# A nanobody against the tellurite resistance protein TerB

A helical protein surface that mixes charged and nonpolar side chains poses a problem of exchange. A binder displaces water as it docks, so it must offer partners to the charges it covers while matching the shape of the greasy patches between them. The surface here belongs to the tellurite resistance protein TerB from Flavobacteriaceae, and the binder is a nanobody. All structures and effects on binding described below are computed with a structure prediction model, not measured.

The target, which may be a single domain of the protein: MLNSEKTANEFYQSLGKLFYAVAMADDEVRPAEVTRLRKYVRKYWLDVDGFEDEFHTDAAYQIEIVFDWLDDEEKGADHYFEEFKEFYTEHADKFTDKLKALILETAESIASSFAGTNRAEMLAIFKLKQLFNH

The starting nanobody: QVQLQESGGGSVQAGGSLKLSCAASGRISGRNAMGWFRQAPGQDREFVATITYRGWTYYADSVKGRFTISRDNAKNTGYLQMNSLKPEDTAVYYCAAEVPRRSSSELLERYWGQGTQVTVSS

Co-folded model of the target and the binder:
């Protein structure tokens, strides 16, 4: 069994992969998507009351570190959605309904940042909803 | 594979300032984040600050407004400017680097320096 600090770091890193995959779904990460991610991390992921301590809140900055690295390297999106899926499948019992809702809200905020509805981003959100439902 | 060396620690009166440096050497692959953690006697290591390769900064609430993290990417060196120091800031300060890995299951790996003592007397 992984120790809780290592699992918490991997959790936040996997969220960085997921949010990058959503933002990059149409092959471009836009400044508004970055702004929305940073706003949500600072409001909901660093200082959110009610989360259990096994996901250390001081490690949540890793969401932005991973996103920044992936965006700067301009890596492809589909690979990182599958890496999040692998982490989720291995640790599904740790994803409460409250946590899943926050993840979805964050991803949807990134996907809806402007320019109207994007088909690739809508598909990414649909895949995420399907993953969390089954 | 990655070596981190802190410098700039020492003793200072409350209200004083210190600037810590962290020089990274060895096989640094990709673009890394650099940060600082600290550990006072009898306490767990706590997060202080981090800066991404592109310059995004994050601070613990206890140091916001007093500490400033920066980096020089050409020198692979990070800096922590510590102003308005308090006795509560007394700790061993550790530099950390989060370095991208090629493994798909582990995106970042964290490396630690050996630490530098900061002592703030009242």
């Amino acid at each position: 069994m992984l120790n809780s600090e290592k699992t918490a770091n991997e959790f936040y890193q996997s969220l960085g992969k997921l949010f990058y995959a959503v933002a990059m779904a149409d092959d471009e990460v836009r400044p508004a998507e970055v702004t929305r991610l940073r706003k949500y991390v600072r409001k909901y992921w660093l200082d959110v009351d009610g989360f259990e301590d096994e996901f250390h809140t001081d490690a949540a900055y890793q969401i932005e570190i991973v996103f920044d690295w992936l965006d700067d390297e301009e890596k492809g999106a589909d690979h990182y959605f599958e890496e999040f899926k692998e982490f989720y499948t291995e640790h599904a019992d740790k994803f409460t309904d409250k946590l899943k809702a926050l993840i979805l809200e964050t991803a949807e905020s990134i996907a809806s940042s402007f320019a109207g509805t994007n088909r690739a981003e809508m598909l990414a959100i649909f895949k995420l909803k399907q993953l969390f439902n089954h | 594979q990655v070596q981190l060396q802190e410098s700039g620690g020492g003793s200072v009166q409350a209200g004083g300032s210190l600037k810590l440096s962290c020089a990274a050497s060895g096989r640094i692959s990709g673009r890394n984040a650099m940060g600082w953690f600290r550990q006072a006697p009898g306490q767990d290591r706590e997060f202080v600050a981090t800066i991404t390769y592109r310059g995004w900064t994050y601070y613990a609430d206890s140091v916001k407004g007093r500490f400033t993290i920066s980096r020089d990417n050409a020198k692979n060196t990070g800096y922590l400017q510590m102003n308005s120091l308090k006795p509560e800031d007394t700790a061993v300060y550790y530099c950390a680097a989060e370095v991208p890995r090629r493994s798909s299951s582990e995106l970042l790996e964290r490396y630690w320096g050996q630490g530098t003592q900061v002592t703030v007397s009242s």

Residues are numbered sequentially along each chain, without an antibody numbering scheme. In the starting model, the nanobody's CDR1 and CDR2 loops bring Arg31 and Arg54 to the target's acidic run of Asp68, Asp71 and Asp72. CDR3 lies against a nonpolar patch that includes the target's Ile65, Val66 and Trp69, and framework residue Phe47 meets the target's Tyr61. Each candidate is made from the best design so far, called the parent sequence, and compared with it.

1. The first candidate combines Y58I in CDR2 with S105R in CDR3, and is predicted to bind far better. The binder's Tyr58 lies against the target's Arg42, Tyr61 and Glu64, hydrogen bonding to the last. The smaller isoleucine gives up that bond and the Arg42 contact but still touches Tyr61 and Glu64. Where Ser105 has no lasting partner, arginine reaches the target's Glu90 to form a salt bridge. The binder's Phe37 also comes into contact with the target's Tyr61. This comparison cannot divide the credit between the changes, and both enter the parent sequence.

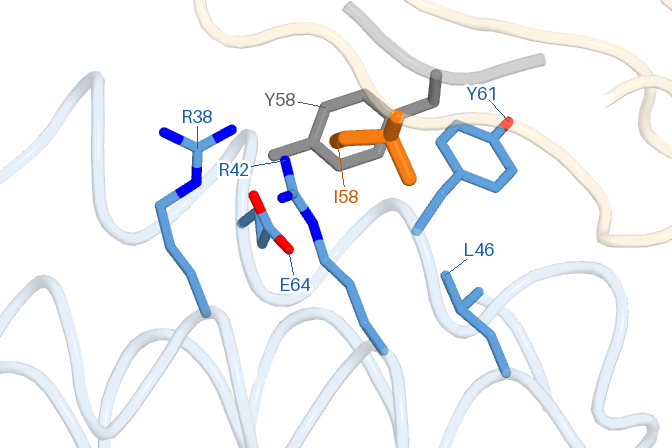
Y58I near the target's Arg38, Arg42, Tyr61 and Glu64, with the old side chain in gray, the new one in orange and target residues in blue. Throughout, dashed lines are the polar contacts of just the one model drawn; the text follows the consensus of the predictions, so the two can differ.

2. L108A, in CDR3, is expected to reduce affinity sharply. The binder's Leu108 nestles against the target's Gln13, Ile65 and Val66, while its backbone hydrogen bonds to Gln13. With alanine, the model cannot place the nanobody reliably, so there are no new contacts to compare. A methyl group probably leaves too much of this nonpolar space unfilled. Leucine stays.

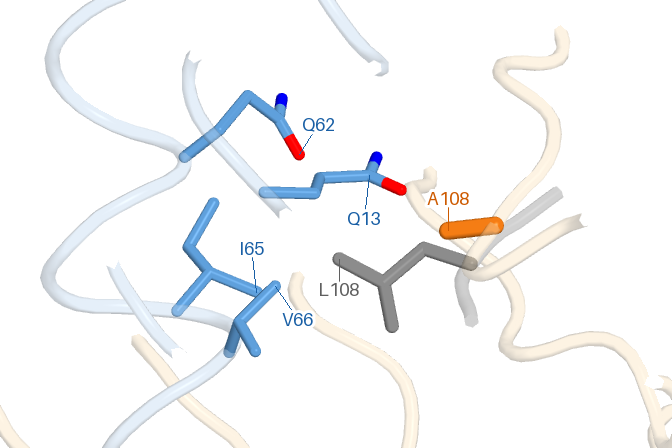
L108A beside the target's Gln13, Gln62, Ile65 and Val66.

3. P100E, also in CDR3, comes out behind in the prediction. The binder's Pro100 rests on the target's Trp69. Glutamate keeps that contact but brings a negative charge close to the target's Glu73, and the salt bridge from the binder's Arg31 to the target's Asp72 disappears. Repulsion at the edge of an acidic region is a plausible cause, and the change is dropped.

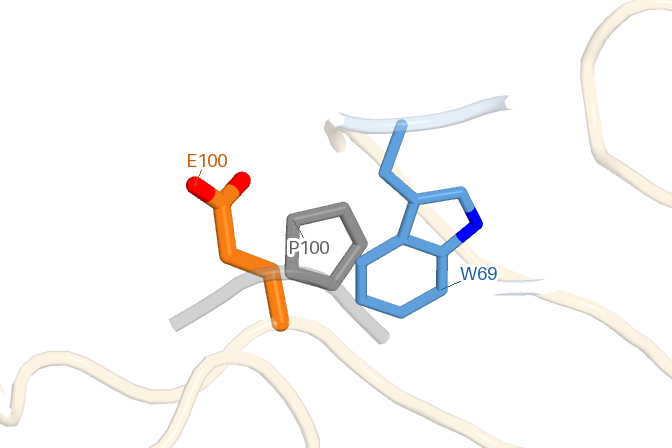
P100E and the target's Trp69.

4. Y53W in CDR2, made together with P100L in CDR3, is predicted to be harmless, though it brings no gain. The binder's Tyr53 only grazes the target's Asp68 and Asp72, and tryptophan finds no consistent partner. Leucine takes over proline's contact with the target's Trp69. Unless the two effects cancel, position 100 seems to accept another nonpolar residue, which points to charge as the trouble with glutamate. Neither change is kept.

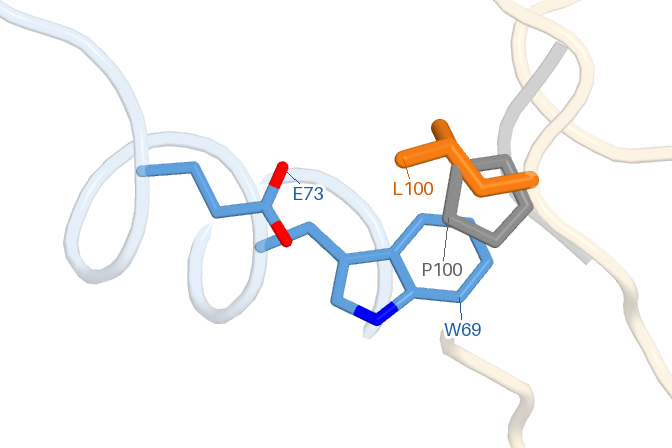
P100L next to the target's Trp69 and Glu73.

5. With R105T, predicted binding is essentially unchanged. The salt bridge from the binder's Arg105 to the target's Glu90 is lost, and threonine merely brushes the target's Glu10 and Lys17. The bridge therefore appears dispensable, as exposed ion pairs often are when water competes for both charges. This suggests, without isolating it, that Y58I supplies much of the first candidate's gain. The parent sequence retains arginine.

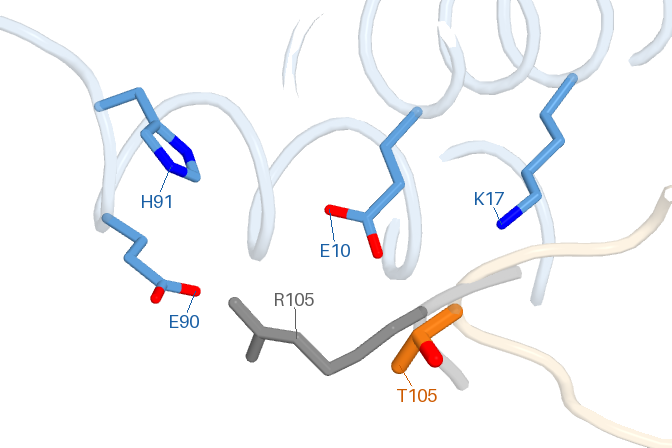
R105T among the target's Glu10, Lys17, Glu90 and His91.

6. W56R, in CDR2, is predicted to boost binding. In the parent sequence, the binder's Trp56 leans on the target's Val34, Arg38, Phe67 and Asp68. Arginine instead forms salt bridges with the target's Asp68, Asp71 and Asp72, and the nanobody shifts its pose. The binder's Thr52 now hydrogen bonds to the target's Asp72, and Arg54 to that residue's backbone, while the binder's Arg31 loses its bridge there. A flexible cation seems to suit this cluster of carboxylates better than an aromatic ring, although the rearrangement may contribute too. The change is carried forward.

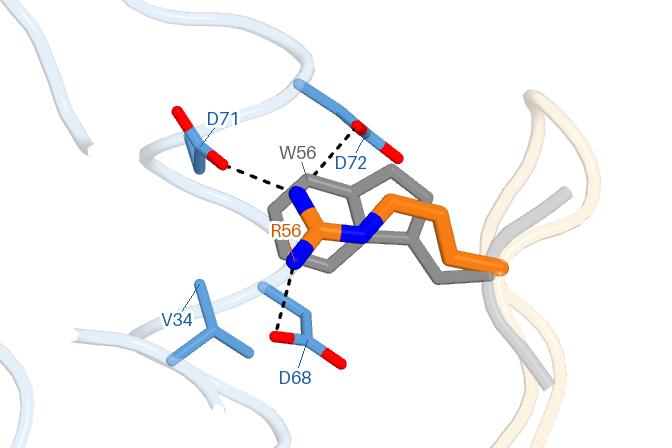
W56R with the target's Val34, Asp68, Asp71 and Asp72, the old binder laid onto the new pose.

7. The nearby change Y53R is predicted to be very harmful. The binder's Tyr53 hardly reaches the target's Glu73, whereas arginine forms salt bridges with Asp72 and Glu73 and hydrogen bonds to the backbone of Trp69. At the same time, the binder's Arg31 loses its own hold on Glu73 and on the Trp69 backbone. The new arginine apparently competes for partners that are already engaged, although this exchange alone does not explain so large a setback. Tyrosine remains.

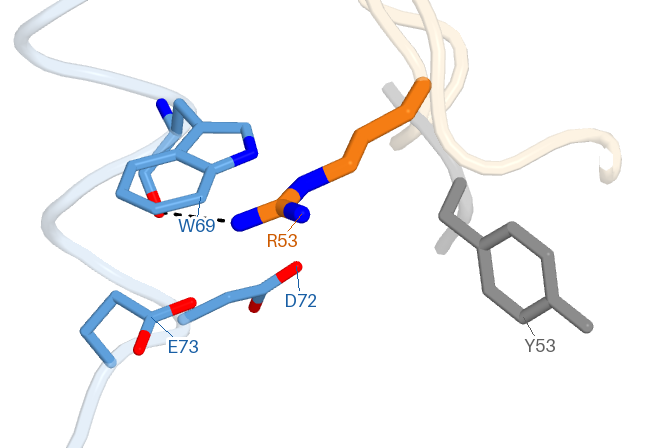
Y53R facing the target's Trp69, Asp72 and Glu73.

8. L108Y falls far behind the parent sequence in the prediction. In the shifted pose, the binder's Leu108 touches the target's Val66 and Trp69 and retains its backbone hydrogen bond to Gln13. Tyrosine spreads farther, touching the target's Gln13 and Ile65 as well, but loses that bond. Hydrogen bonds from CDR2 to the target's Asp72 also vanish. The large, polar-tipped ring may prevent the nanobody from seating properly, and it is not adopted.

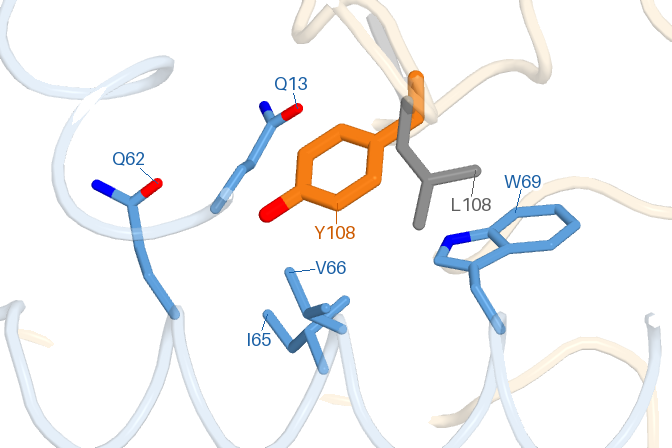
L108Y against the target's Gln13, Gln62, Ile65, Val66 and Trp69.

9. E98Y, in CDR3, is expected to enhance affinity. The binder's Glu98 makes only glancing contact with the target's Ile65, whereas tyrosine settles against it. The likely benefit is that a ring covers this hydrocarbon side chain better than a carboxylate can, while also removing a negative charge from the approach to an acidic target. The binder's Arg56 loses its bridge to the target's Asp68 in this model, but the balance is favorable, and Tyr98 joins the parent sequence.

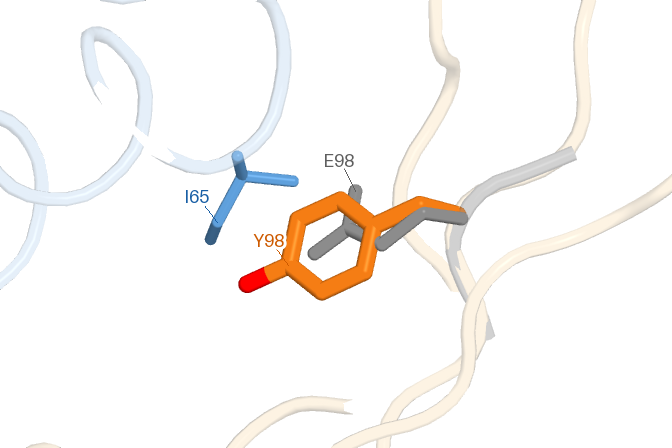
E98Y and the target's Ile65.

10. The pair S104K and L108N, both in CDR3, is predicted to diminish binding greatly. Position 104 is peripheral: serine skims the target's Lys17, and lysine does little more with Lys17, Glu83 and Glu86. Asparagine at 108 hydrogen bonds to the target's Gln13 and still touches Trp69, but lacks leucine's contact with Val66. A polar amide in a nonpolar site is the likelier culprit, given the other changes at 108, but the lysine cannot be cleared. Both are discarded.

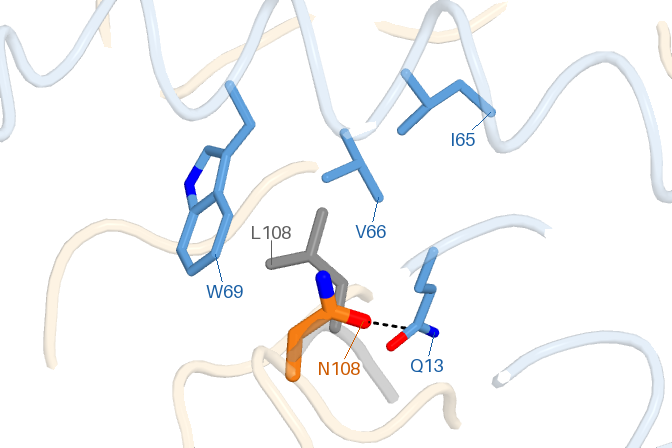
L108N near the target's Gln13, Ile65, Val66 and Trp69.

11. Y59Q, in CDR2, makes no appreciable difference to predicted binding. The binder's residue 59 hydrogen bonds to the target's Arg42 through its backbone, which glutamine provides just as tyrosine does. The side chain appears to have little role in recognition, and the parent sequence stands.

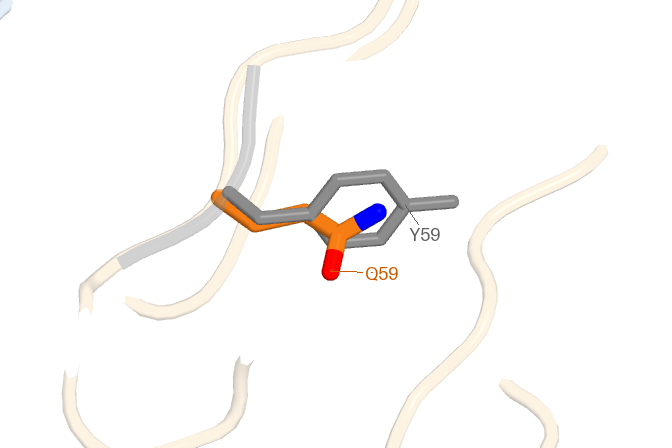
Y59Q, with no target residue close enough to be drawn.

12. The candidate carrying L108F is predicted to bind worse. Phenylalanine preserves leucine's backbone bond to the target's Gln13 and its contacts with Val66 and Trp69, and adds Ile65. However, the neighboring binder residue Leu107 loses touch with the target's Lys17, and CDR2 loosens its contact with the target's Asp72. The ring probably fits only by disturbing its surroundings, so being nonpolar is not enough. Leucine is retained.

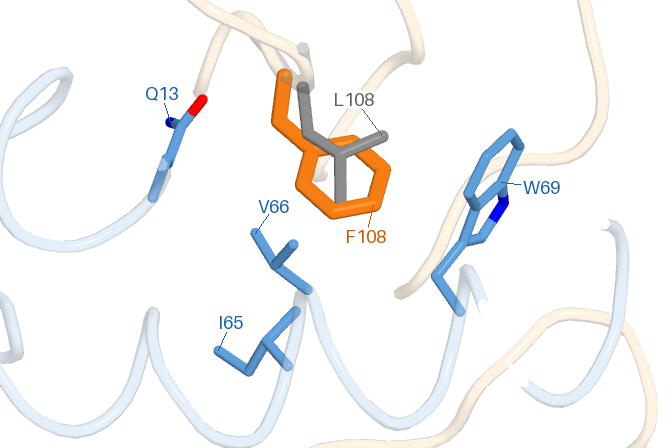
L108F beside the target's Gln13, Ile65, Val66 and Trp69.

13. L107F, the same change one position earlier, comes out level in the prediction. The binder's Leu107 lies against the target's Lys17, Trp69 and Leu70, with a backbone hydrogen bond to Gln13. Phenylalanine keeps all of these and extends to the target's Val66 and Tyr80. There seems to be room for a ring here, but the wider contact earns no predicted advantage, and the change is not kept.

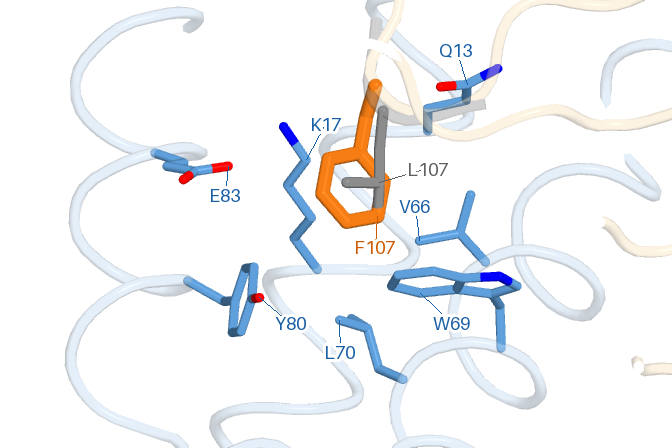
L107F surrounded by the target's Gln13, Lys17, Val66, Trp69, Leu70 and Tyr80.

14. I58T, in CDR2, is predicted to be helpful. By now the binder's Ile58 touches the target's Tyr61, Glu64, Ile65 and Asp68. Threonine gives these up to contact the target's Arg38 and hydrogen bond with it. Meanwhile, the framework residues Phe37 and Trp112 meet the target's Tyr61 and Asp58, respectively. As with the earlier step from tyrosine to isoleucine, a smaller side chain may let the framework settle closer, and the hydroxyl suits a charged neighbor. Threonine enters the parent sequence.

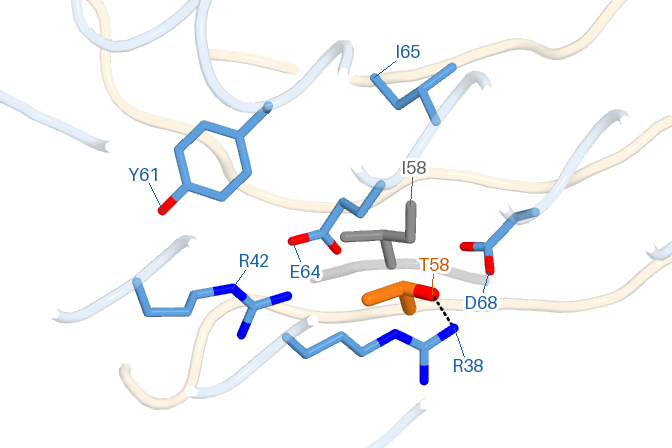
I58T among the target's Arg38, Arg42, Tyr61, Glu64, Ile65 and Asp68.

15. L108I is expected to reduce affinity. Isoleucine keeps the backbone bond to the target's Gln13 and touches Gln13 and Val66, but misses Trp69, which leucine reaches. The binder's Trp112 also loses contact with the target's Asp58. Since the two side chains are isomers, the difference probably lies in shape, with isoleucine branching nearer the backbone. The change is rejected.

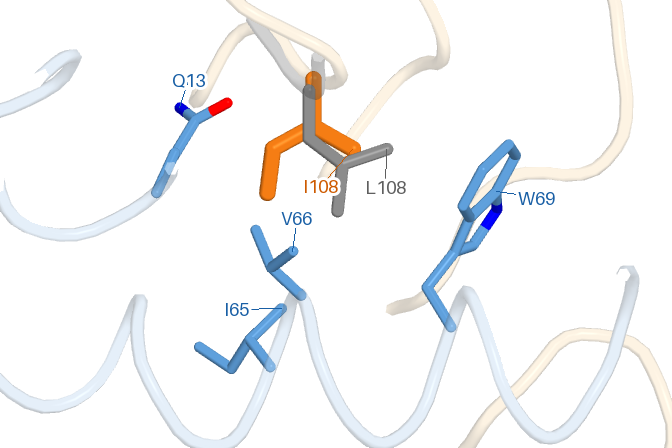
L108I with the target's Gln13, Ile65, Val66 and Trp69.

The best design overall is candidate 14, which differs from the start by W56R, Y58T, E98Y and S105R. It is predicted to bind far better than the starting nanobody, and its interface is modelled with confidence.

Its sequence: QVQLQESGGGSVQAGGSLKLSCAASGRISGRNAMGWFRQAPGQDREFVATITYRGRTTYADSVKGRFTISRDNAKNTGYLQMNSLKPEDTAVYYCAAYVPRRSSRELLERYWGQGTQVTVSS

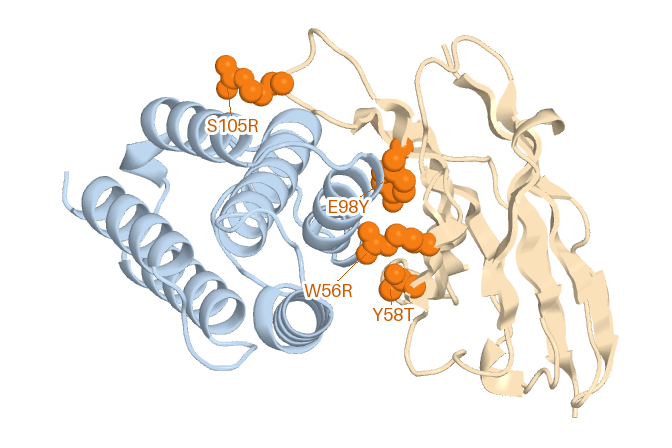
The final complex, with the target in pale blue, the binder in pale orange and the side chains that differ from the start as orange spheres.

The predictions favor a binder that gives this target's nonpolar patch a close fit. The most demanding binder position examined is 108, where leucine meets the target's Val66 and Trp69 and bonds through its backbone to Gln13. Smaller, aromatic, polar and differently branched replacements all fare worse, the asparagine as part of a pair. Around this anchor, the binder is best served by tyrosine at 98 over the target's Ile65, a nonpolar residue at 100 against Trp69, and leucine or phenylalanine at 107.

Along the target's acidic run from Asp68 to Glu74, the predictions favor arginine at binder position 56, alongside the existing Arg31 and Arg54. At binder position 58 they favor a small, polar threonine facing the target's Arg38, with the framework's Phe37 and Phe47 against Tyr61. The binder's side chains at 59 and 105 appear to matter little. The modelled outcomes argue against an acid at 100, against a further arginine at 53 that competes for occupied partners, and against adding bulk merely to touch more of the target.